# Fitting an antibody to the strands of a DUF4926 protein

The surface this antibody covers is built mostly from beta strands, with loops at its edges. Several glutamates give it a negative charge, and among them sit a tyrosine, a cysteine and a few hydrophobic side chains. It belongs to a DUF4926 domain-containing protein from an unclassified Chamaesiphon.

Target sequence: MKNPELFDVIELLIDLPAHSLCAGDRGAICEEYGNSQYEVEFTNSDGESIALVALSIDSFVIVWRSASKTWVPIAEKIQAILSALPEDNLSKVFEFARSVHNERISA

Starting antibody Fv: VH: QVQLKESGPGLVAPSQSLSITCTVSGFSISDYTANWVRQPPEKGLEWLGMIYQAGSRLYNSALKSRLSITKDNSKSQVFLKMNSLQTDDTARYYCAMINFKRKEYYWGQGTLVTVSA VL: NIMMTQSPSSLAVSAGEKVTMSCKSSQSLLIPGSDLNKFAWYQQKPGQSPKLLIYWASTRQSGVPDRFTGSGSGTDFTLTINSVQTEDLAVYYCHQFHTGSTFGGGTKLEIK

Predicted complex (target, then binder):
């Protein structure tokens, strides 16, 4: 997966209570620091800035790529998260995925 | 060669506005975060605000209502505007350009602005 | 706002001596999940613009002599000059860029 670039939209994988932000909240890359660190601007639904936060690449997933102007497919986002997980966590994900599959069949 | 040059009015009367231009040569300002910093005579440094590479702006909260920072990448210029000047706004005003990834940090010589009735 | 408190406000030493100066921030400057602090040290010699010495609390800027060492993390930071030279006469400012930006009040170093 390509490194984050300026203007890419990211989604948090962690809560940031000091900033009143939660996992799933989205922001845009506004600065590259090097060493896998980025400044991210979070906005409200009206586009107003609510926080500027320095984040490690491990704290988020890219959801929209500015260079290509494309949304990242959900399967690619899932793969990006899974590639960093240890075996124990992968087993938990597999169990959940199997559960979701069973729900689909029974619906 | 890299050069940053602040250009400002020198002397300003109280209640007027200040406009300073930082003109850059030697690199593209679109790759840099720009900062404005001032220093009153014989006093310390005071950060005024910044404009990130991506264009987001951030200001010193005590001065935010009086400040505006903009840039024009095509002209290699960064602009500071400050309204409602008072005598305690007398200072040397600096622009500084930062690229964190390339570890490049440049300061101008600063321009003196005196606010006097 | 994050407050930055430097100490001492001034000191005088002889060339060759070791100098240590302190800066404390009112909040942690650490990026969560990393060992990086949004903290820098600047040197300002008389009549000159400020010059970056140390970025990320401990990373020496290119061209800065090895005698300058930055250390500390979180809220407590130290600049050490191991063998002071006469050209080190300056005011030294600490700088946070974690939330907005704030400079400390400065430490004036004089050489006897």
């Amino acid at each position: 997966m390509k490194n984050p670039e300026l203007f890419d939209v990211i989604e948090l994988l962690i809560d940031l209570p000091a900033h009143s932000l939660c996992a799933g909240d989205r922001g845009a890359i506004c600065e590259e620091y090097g060493n896998s660190q980025y400044e991210v601007e979070f906005t409200n639904s009206d586009g107003e800035s609510i926080a500027l936060v320095a984040l490690s690449i491990d704290s988020f997933v890219i959801v929209w790529r500015s260079a290509s102007k494309t949304w990242v497919p959900i399967a690619e986002k899932i793969q990006a998260i899974l590639s960093a997980l240890p075996e124990d966590n992968l087993s938990k994900v597999f169990e959940f995925a199997r559960s979701v599959h069973n729900e689909r069949i029974s619906a | 060669q890299v050069q940053l040059k602040e250009s400002g009015p020198g002397l300003v009367a109280p209640s007027q506005s200040l406009s300073i231009t930082c003109t850059v040569s030697g690199f593209s300002i679109s790759d840099y975060t720009a900062n404005w910093v001032r220093q009153p005579p014989e006093k310390g440094l005071e950060w005024l605000g910044m404009i990130y590479q991506a264009g987001s702006r951030l200001y010193n909260s005590a001065l935010k209502s009086r400040l505006s920072i903009t840039k024009d990448n095509s002209k290699s210029q960064v602009f500071l505007k400050m309204n409602s000047l008072q005598t305690d706004d007398t200072a040397r005003y600096y622009c500084a350009m930062i690229n964190f990834k390339r570890k490049e940090y440049y300061w101008g010589q600063g321009t003196l602005v005196t606010v006097s009735a | 706002n994050i407050m930055m408190t430097q100490s001492p406000s001034s000191l005088a030493v002889s060339a060759g001596e070791k100098v240590t100066m302190s800066c404390k921030s009112s909040q942690s400057l650490l990026i969560p999940g990393s060992d990086l602090n949004k903290f820098a040290w600047y040197q300002q010699k008389p009549g000159q613009s400020p010059k970056l010495l140390i970025y990320w609390a401990s990373t020496r800027q290119s061209g800065v002599p090895d005698r300058f060492t930055g250390s500390g993390s979180g809220t407590d930071f130290t600049l050490t000059i191991n063998s002071v030279q006469t050209e080190d006469l300056a005011v030294y400012y600490c700088h946070q860029f974690h939330t907005g930006s704030t400079f400390g009040g400065g430490t004036k170093l004089e050489i006897k």

Residues are numbered sequentially along each chain, not by an antibody numbering scheme. Every structure and outcome here is a computed prediction, with no lab measurement behind it.

At the start, the heavy chain's CDR-H2 lies against the target's Cys30 and Glu31, while CDR-H3 reaches Glu31, Glu32 and Tyr33. The light chain meets the target around Tyr33, Gln37, Glu39 and Ala54. Each step is compared with the working design, the best one so far.

## Heavy-chain F100Y

As long as heavy-chain F100Y is included, the binder is predicted to track the working design closely. Phe100, in CDR-H3, rests against the target's Glu31 and Tyr33, and tyrosine keeps both contacts. The ring seems to do the work, with the hydroxyl adding nothing evident. Phenylalanine stays.

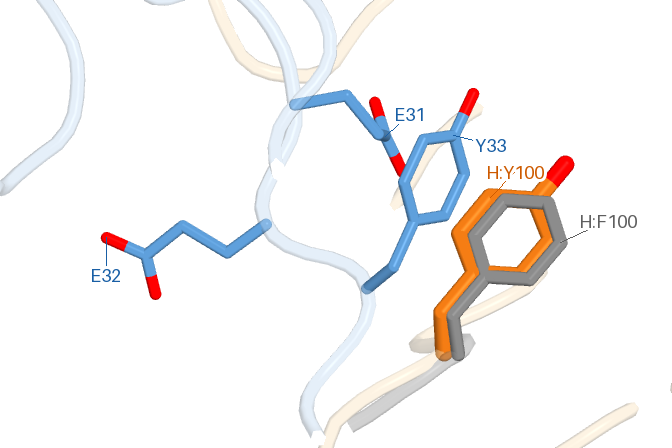
Heavy-chain F100Y beside target Glu31, Glu32 and Tyr33, with the old side chain gray, the new one orange and the target's residues blue. In every panel, a dashed line is a polar contact in that particular model; only those that persist from model to model count as bonds in the text.

## Heavy-chain K101N and light-chain L36Y

With heavy-chain K101N and light-chain L36Y, the predicted association seems to deteriorate sharply. Lys101, in CDR-H3, forms a salt bridge with the target's Glu32, and Leu36, in CDR-L1, touches the target's Gln37. The variant has no reliable pose. Neutral asparagine cannot make that salt bridge, a plausible cost on an acidic surface, but either substitution could be responsible. Both are dropped.

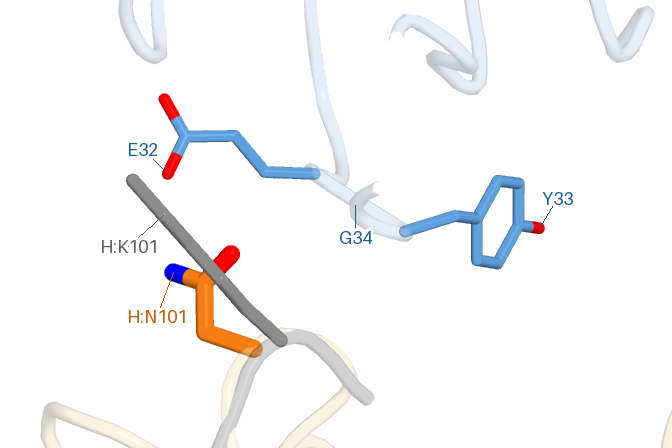
Heavy-chain K101N, laid onto the earlier design's pose, with target Glu32, Tyr33 and Gly34.

## Heavy-chain A54F and F100E

From what the model says, heavy-chain A54F and F100E likely diminish binding a great deal. The binder's Ala54, in CDR-H2, nestles against the target's Phe7 and Cys30 and shares a backbone hydrogen bond with Cys30. A phenyl ring may not fit so close in, while Glu100 would bring a negative charge toward the target's Glu31. The model cannot place this variant with confidence, and neither substitution is kept.

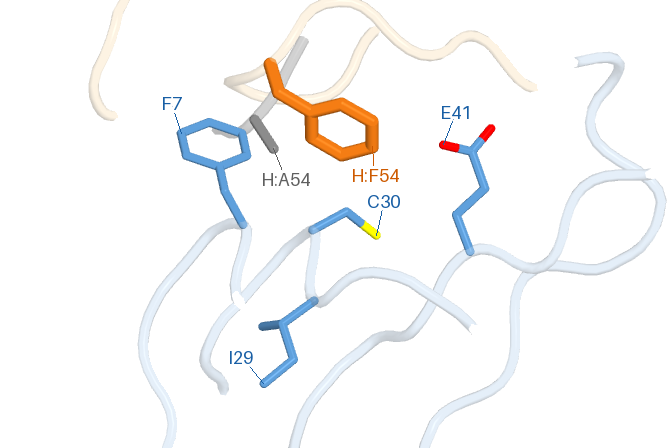
Heavy-chain A54F with target Phe7, Ile29, Cys30 and Glu41.

## Heavy-chain F100K and light-chain L36I

Heavy-chain F100K with light-chain L36I weakens predicted binding. Lysine might seem suited to nearby glutamates, but it gives up the flat ring that meets the target's Glu31 and Tyr33. Isoleucine changes the shape of the side chain facing the target's Gln37. No dependable pose emerges to tell these effects apart, and the pair is set aside.

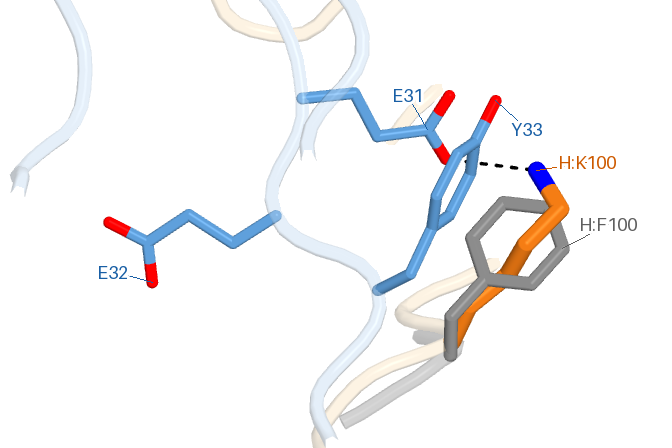
Heavy-chain F100K with target Glu31, Glu32 and Tyr33.

## Heavy-chain F100H and light-chain L36M

As long as heavy-chain F100H and light-chain L36M are included, the binder is expected to perform much like the working design. Histidine's smaller ring holds the target's Tyr33 but loses Glu31, while flexible methionine reaches the target's Asn35 as well as Gln37. The backbone hydrogen bond from heavy-chain Ala54 to target Cys30 disappears. Gains and losses may cancel, and the working design is unchanged.

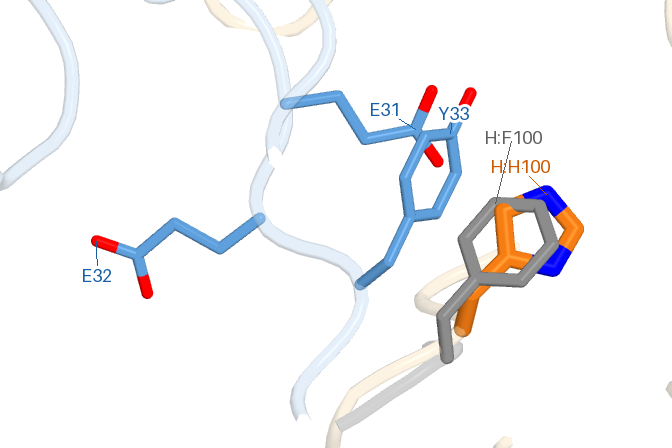
Heavy-chain F100H with target Glu31, Glu32 and Tyr33.

## Light-chain S34I

With light-chain S34I, modelled binding seems to deteriorate. Ser34, in CDR-L1, only grazes the target's Gln37, and the isoleucine variant does not settle into a trustworthy pose. So faint a contact explains little, though a branched side chain might crowd the site or reshape the loop. Serine stays.

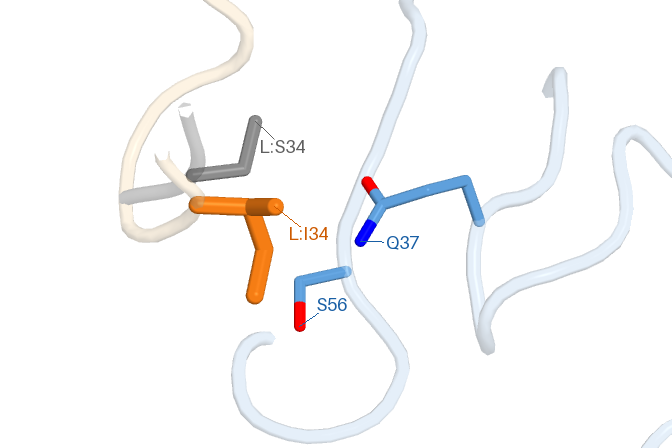
Light-chain S34I with target Gln37 and Ser56.

## Heavy-chain F100L and light-chain S34Y

From what the model says, heavy-chain F100L and light-chain S34Y likely diminish binding severely. Leucine is hydrophobic but offers no ring to the target's Glu31 and Tyr33, and tyrosine again replaces the small serine near the target's Gln37. The placement is too uncertain to read new contacts. Either change could be at fault, and both are discarded.

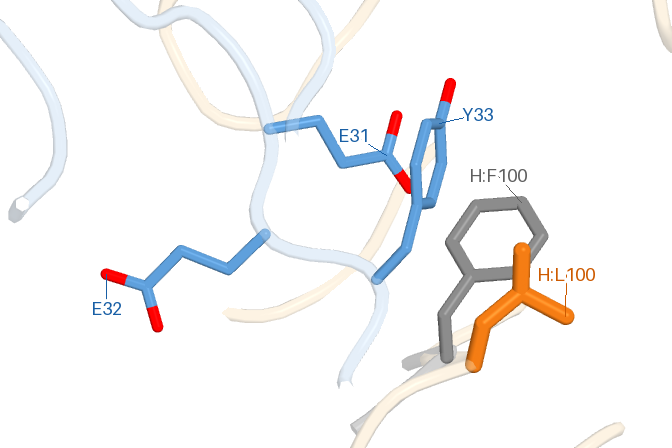
Heavy-chain F100L with target Glu31, Glu32 and Tyr33.

## Light-chain K38L

Light-chain K38L improves predicted binding. Lys38, in CDR-L1, looks well employed: it touches the target's Tyr33 and Ala54, hydrogen-bonds to Tyr33 and forms a salt bridge with Glu39. Leucine keeps only the nonpolar contact with Tyr33, while heavy-chain Gln53 gains a hydrogen bond to the target's Glu31.

Why would fewer contacts help? Burying a charge means stripping away its water, and the salt bridge may not repay that cost. Leucine can sit beside an aromatic ring without the penalty. K38L joins the working design.

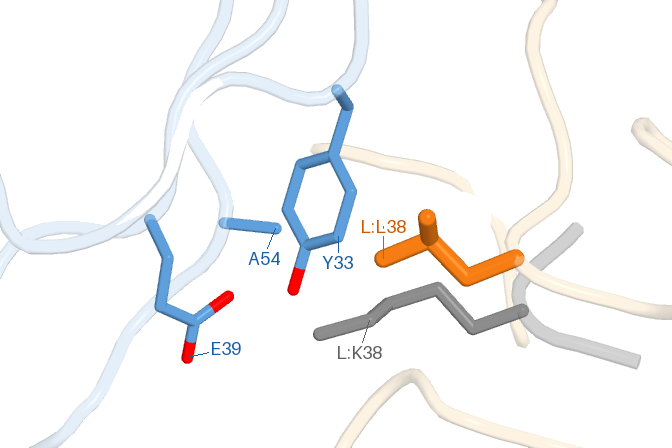
Light-chain K38L with target Tyr33, Glu39 and Ala54.

## Heavy-chain Y52F and light-chain G33N

As long as heavy-chain Y52F and light-chain G33N are included, the binder is predicted to outbind the working design. In CDR-H2, phenylalanine keeps tyrosine's contacts with the target's Cys30, Glu31, Glu39 and Leu52, but loses the hydrogen bond to Glu39. In CDR-L1, Gly33 has no steady contact, whereas asparagine brushes the target's Ile14 and Ser59. Light-chain Leu38 slips away from target Tyr33. These shifts do not clearly explain the gain, and the substitutions are carried forward together.

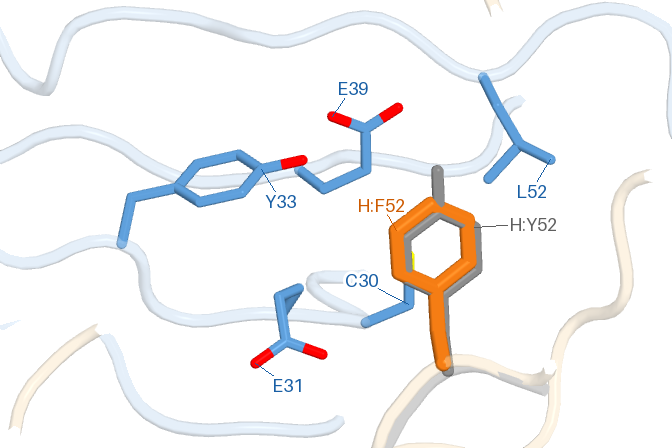
Heavy-chain Y52F with target Cys30, Glu31, Tyr33, Glu39 and Leu52.

## Heavy-chain F100Y in the updated design

With heavy-chain F100Y, the computed association seems to hold. Once more, either ring lies against the target's Glu31 and Tyr33. Heavy-chain Gln53 loses its added hydrogen bond to Glu31, at no apparent net cost. Phenylalanine is retained.

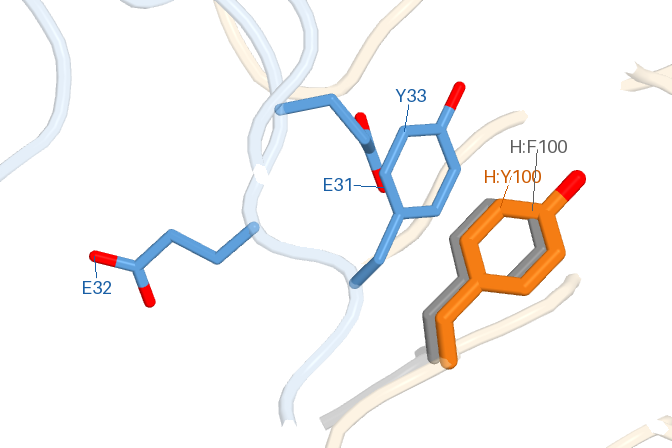
Heavy-chain F100Y in the updated design, with target Glu31, Glu32 and Tyr33.

## Light-chain P32V

From what the model says, light-chain P32V likely enhances binding. Pro32, in CDR-L1, touches the target's Leu16, and valine reaches both Leu16 and Ile14. These loop residues form a hydrophobic patch that a branched, nonpolar side chain probably covers better. Removing proline may also let the binder's loop adjust. Valine is adopted.

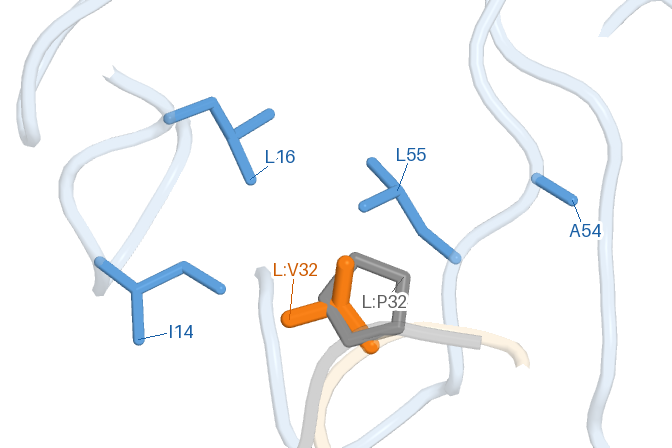
Light-chain P32V with target Ile14, Leu16, Ala54 and Leu55.

## Light-chain S34D

Light-chain S34D greatly weakens predicted binding. Aspartate turns serine's glancing contact with the target's Gln37 into a hydrogen bond, but it also brings negative charge to an acidic target. Charge cannot account for the poor showing of isoleucine here, so the broader inference is that this position prefers a small, neutral residue. Serine stays.

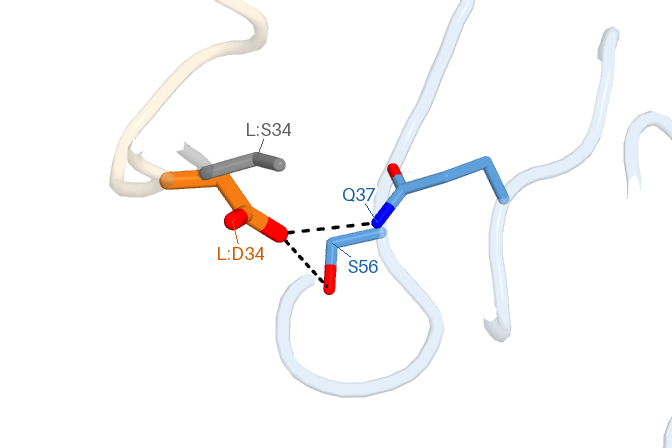
Light-chain S34D with target Gln37 and Ser56.

## Heavy-chain F52Y

As long as heavy-chain F52Y is included, the binder is expected to stay level with the working design. This reversal restores the hydrogen bond to the target's Glu39 and keeps the ring's other contacts, while heavy-chain Ser56 loses touch with target Cys30. The hydroxyl appears dispensable, which hints that light-chain G33N drove the earlier paired gain, although the background has since changed. Phenylalanine remains.

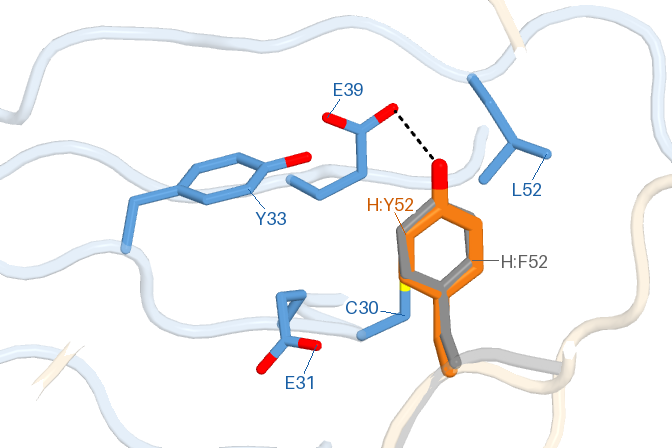
Heavy-chain F52Y with target Cys30, Glu31, Tyr33, Glu39 and Leu52.

## Heavy-chain F52K and light-chain I31Y

With heavy-chain F52K and light-chain I31Y, the modelled association seems to deteriorate badly. Both replace well-connected residues: Phe52 spans the target's Cys30, Glu31, Glu39 and Leu52, and Ile31, in CDR-L1, fits against the target's Gln37, Ala54 and Leu55. Lysine lacks the ring's broad face, and tyrosine may be too large for isoleucine's spot. The model finds no convincing arrangement, the blame cannot be divided, and both are rejected.

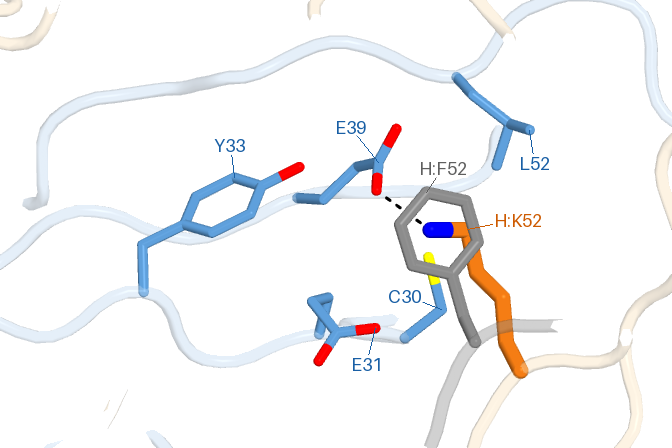
Heavy-chain F52K with target Cys30, Glu31, Tyr33, Glu39 and Leu52.

## Heavy-chain T33A and light-chain L36Y

From what the model says, heavy-chain T33A and light-chain L36Y likely enhance binding. In CDR-H1, alanine gives up threonine's hydrogen bond to the target's Glu31 and only skims that residue. Light-chain Tyr36 covers the target's Asn35 as well as Gln37, and heavy-chain Lys101 now leans against target Glu32. The wider coverage may help, but neither substitution is tested alone.

Since L36Y is tolerated here, K101N becomes the likelier cause of their earlier joint loss, though in a different background. T33A and L36Y are both kept.

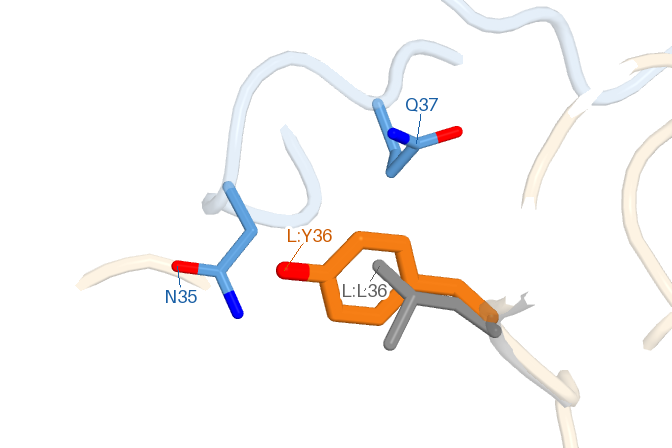
Light-chain L36Y with target Asn35 and Gln37.

## The resulting design

The best design overall carries heavy-chain T33A and Y52F with light-chain P32V, G33N, L36Y and K38L. It is predicted to bind far better than the starting antibody, and its interface is modelled with confidence.

Final antibody Fv: VH: QVQLKESGPGLVAPSQSLSITCTVSGFSISDYAANWVRQPPEKGLEWLGMIFQAGSRLYNSALKSRLSITKDNSKSQVFLKMNSLQTDDTARYYCAMINFKRKEYYWGQGTLVTVSA VL: NIMMTQSPSSLAVSAGEKVTMSCKSSQSLLIVNSDYNLFAWYQQKPGQSPKLLIYWASTRQSGVPDRFTGSGSGTDFTLTINSVQTEDLAVYYCHQFHTGSTFGGGTKLEIK

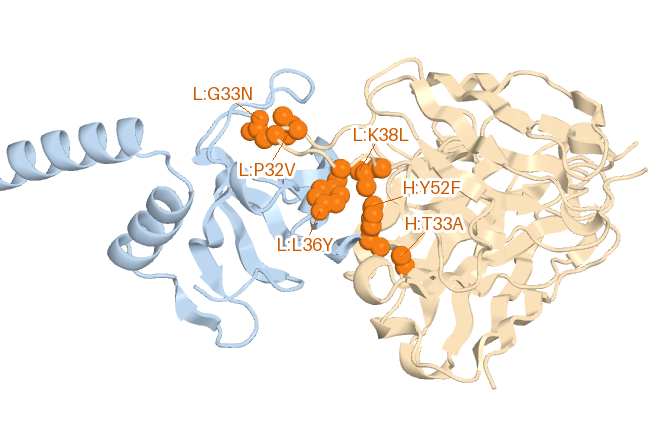
The whole final complex, with the target pale blue, the binder pale orange and side chains that differ from the start as orange spheres.

## What this target wants from a binder

The predictions favor aromatic rings over the target's stretch from Cys30 to Tyr33. Phenylalanine or tyrosine serves at both heavy-chain positions 52 and 100. Heavy-chain Gln53, Ala54 and Ser56 supply hydrogen bonds to the target's Glu31, Cys30 and Glu41, respectively, and position 54 probably needs to stay small. Heavy-chain Lys101 seems worth keeping beside target Glu32.

On the light chain, the predictions favor mostly nonpolar coverage. Leu38, Trp56 and Phe97 gather around the target's Tyr33, Ile31 meets target Ala54 and Leu55, and Val32 suits the target's Ile14 and Leu16. Light-chain Asn33 and Tyr36 each arrive as half of a favorable pair, so their individual value is less certain.

The predictions argue against bulk or negative charge at light-chain position 34, and against lysine at light-chain position 38. Removing the ring at heavy-chain position 52 or 100 also looks risky, though the evidence comes only from paired substitutions. On this acidic surface, an extra salt bridge or hydrogen bond does not by itself make for better predicted binding.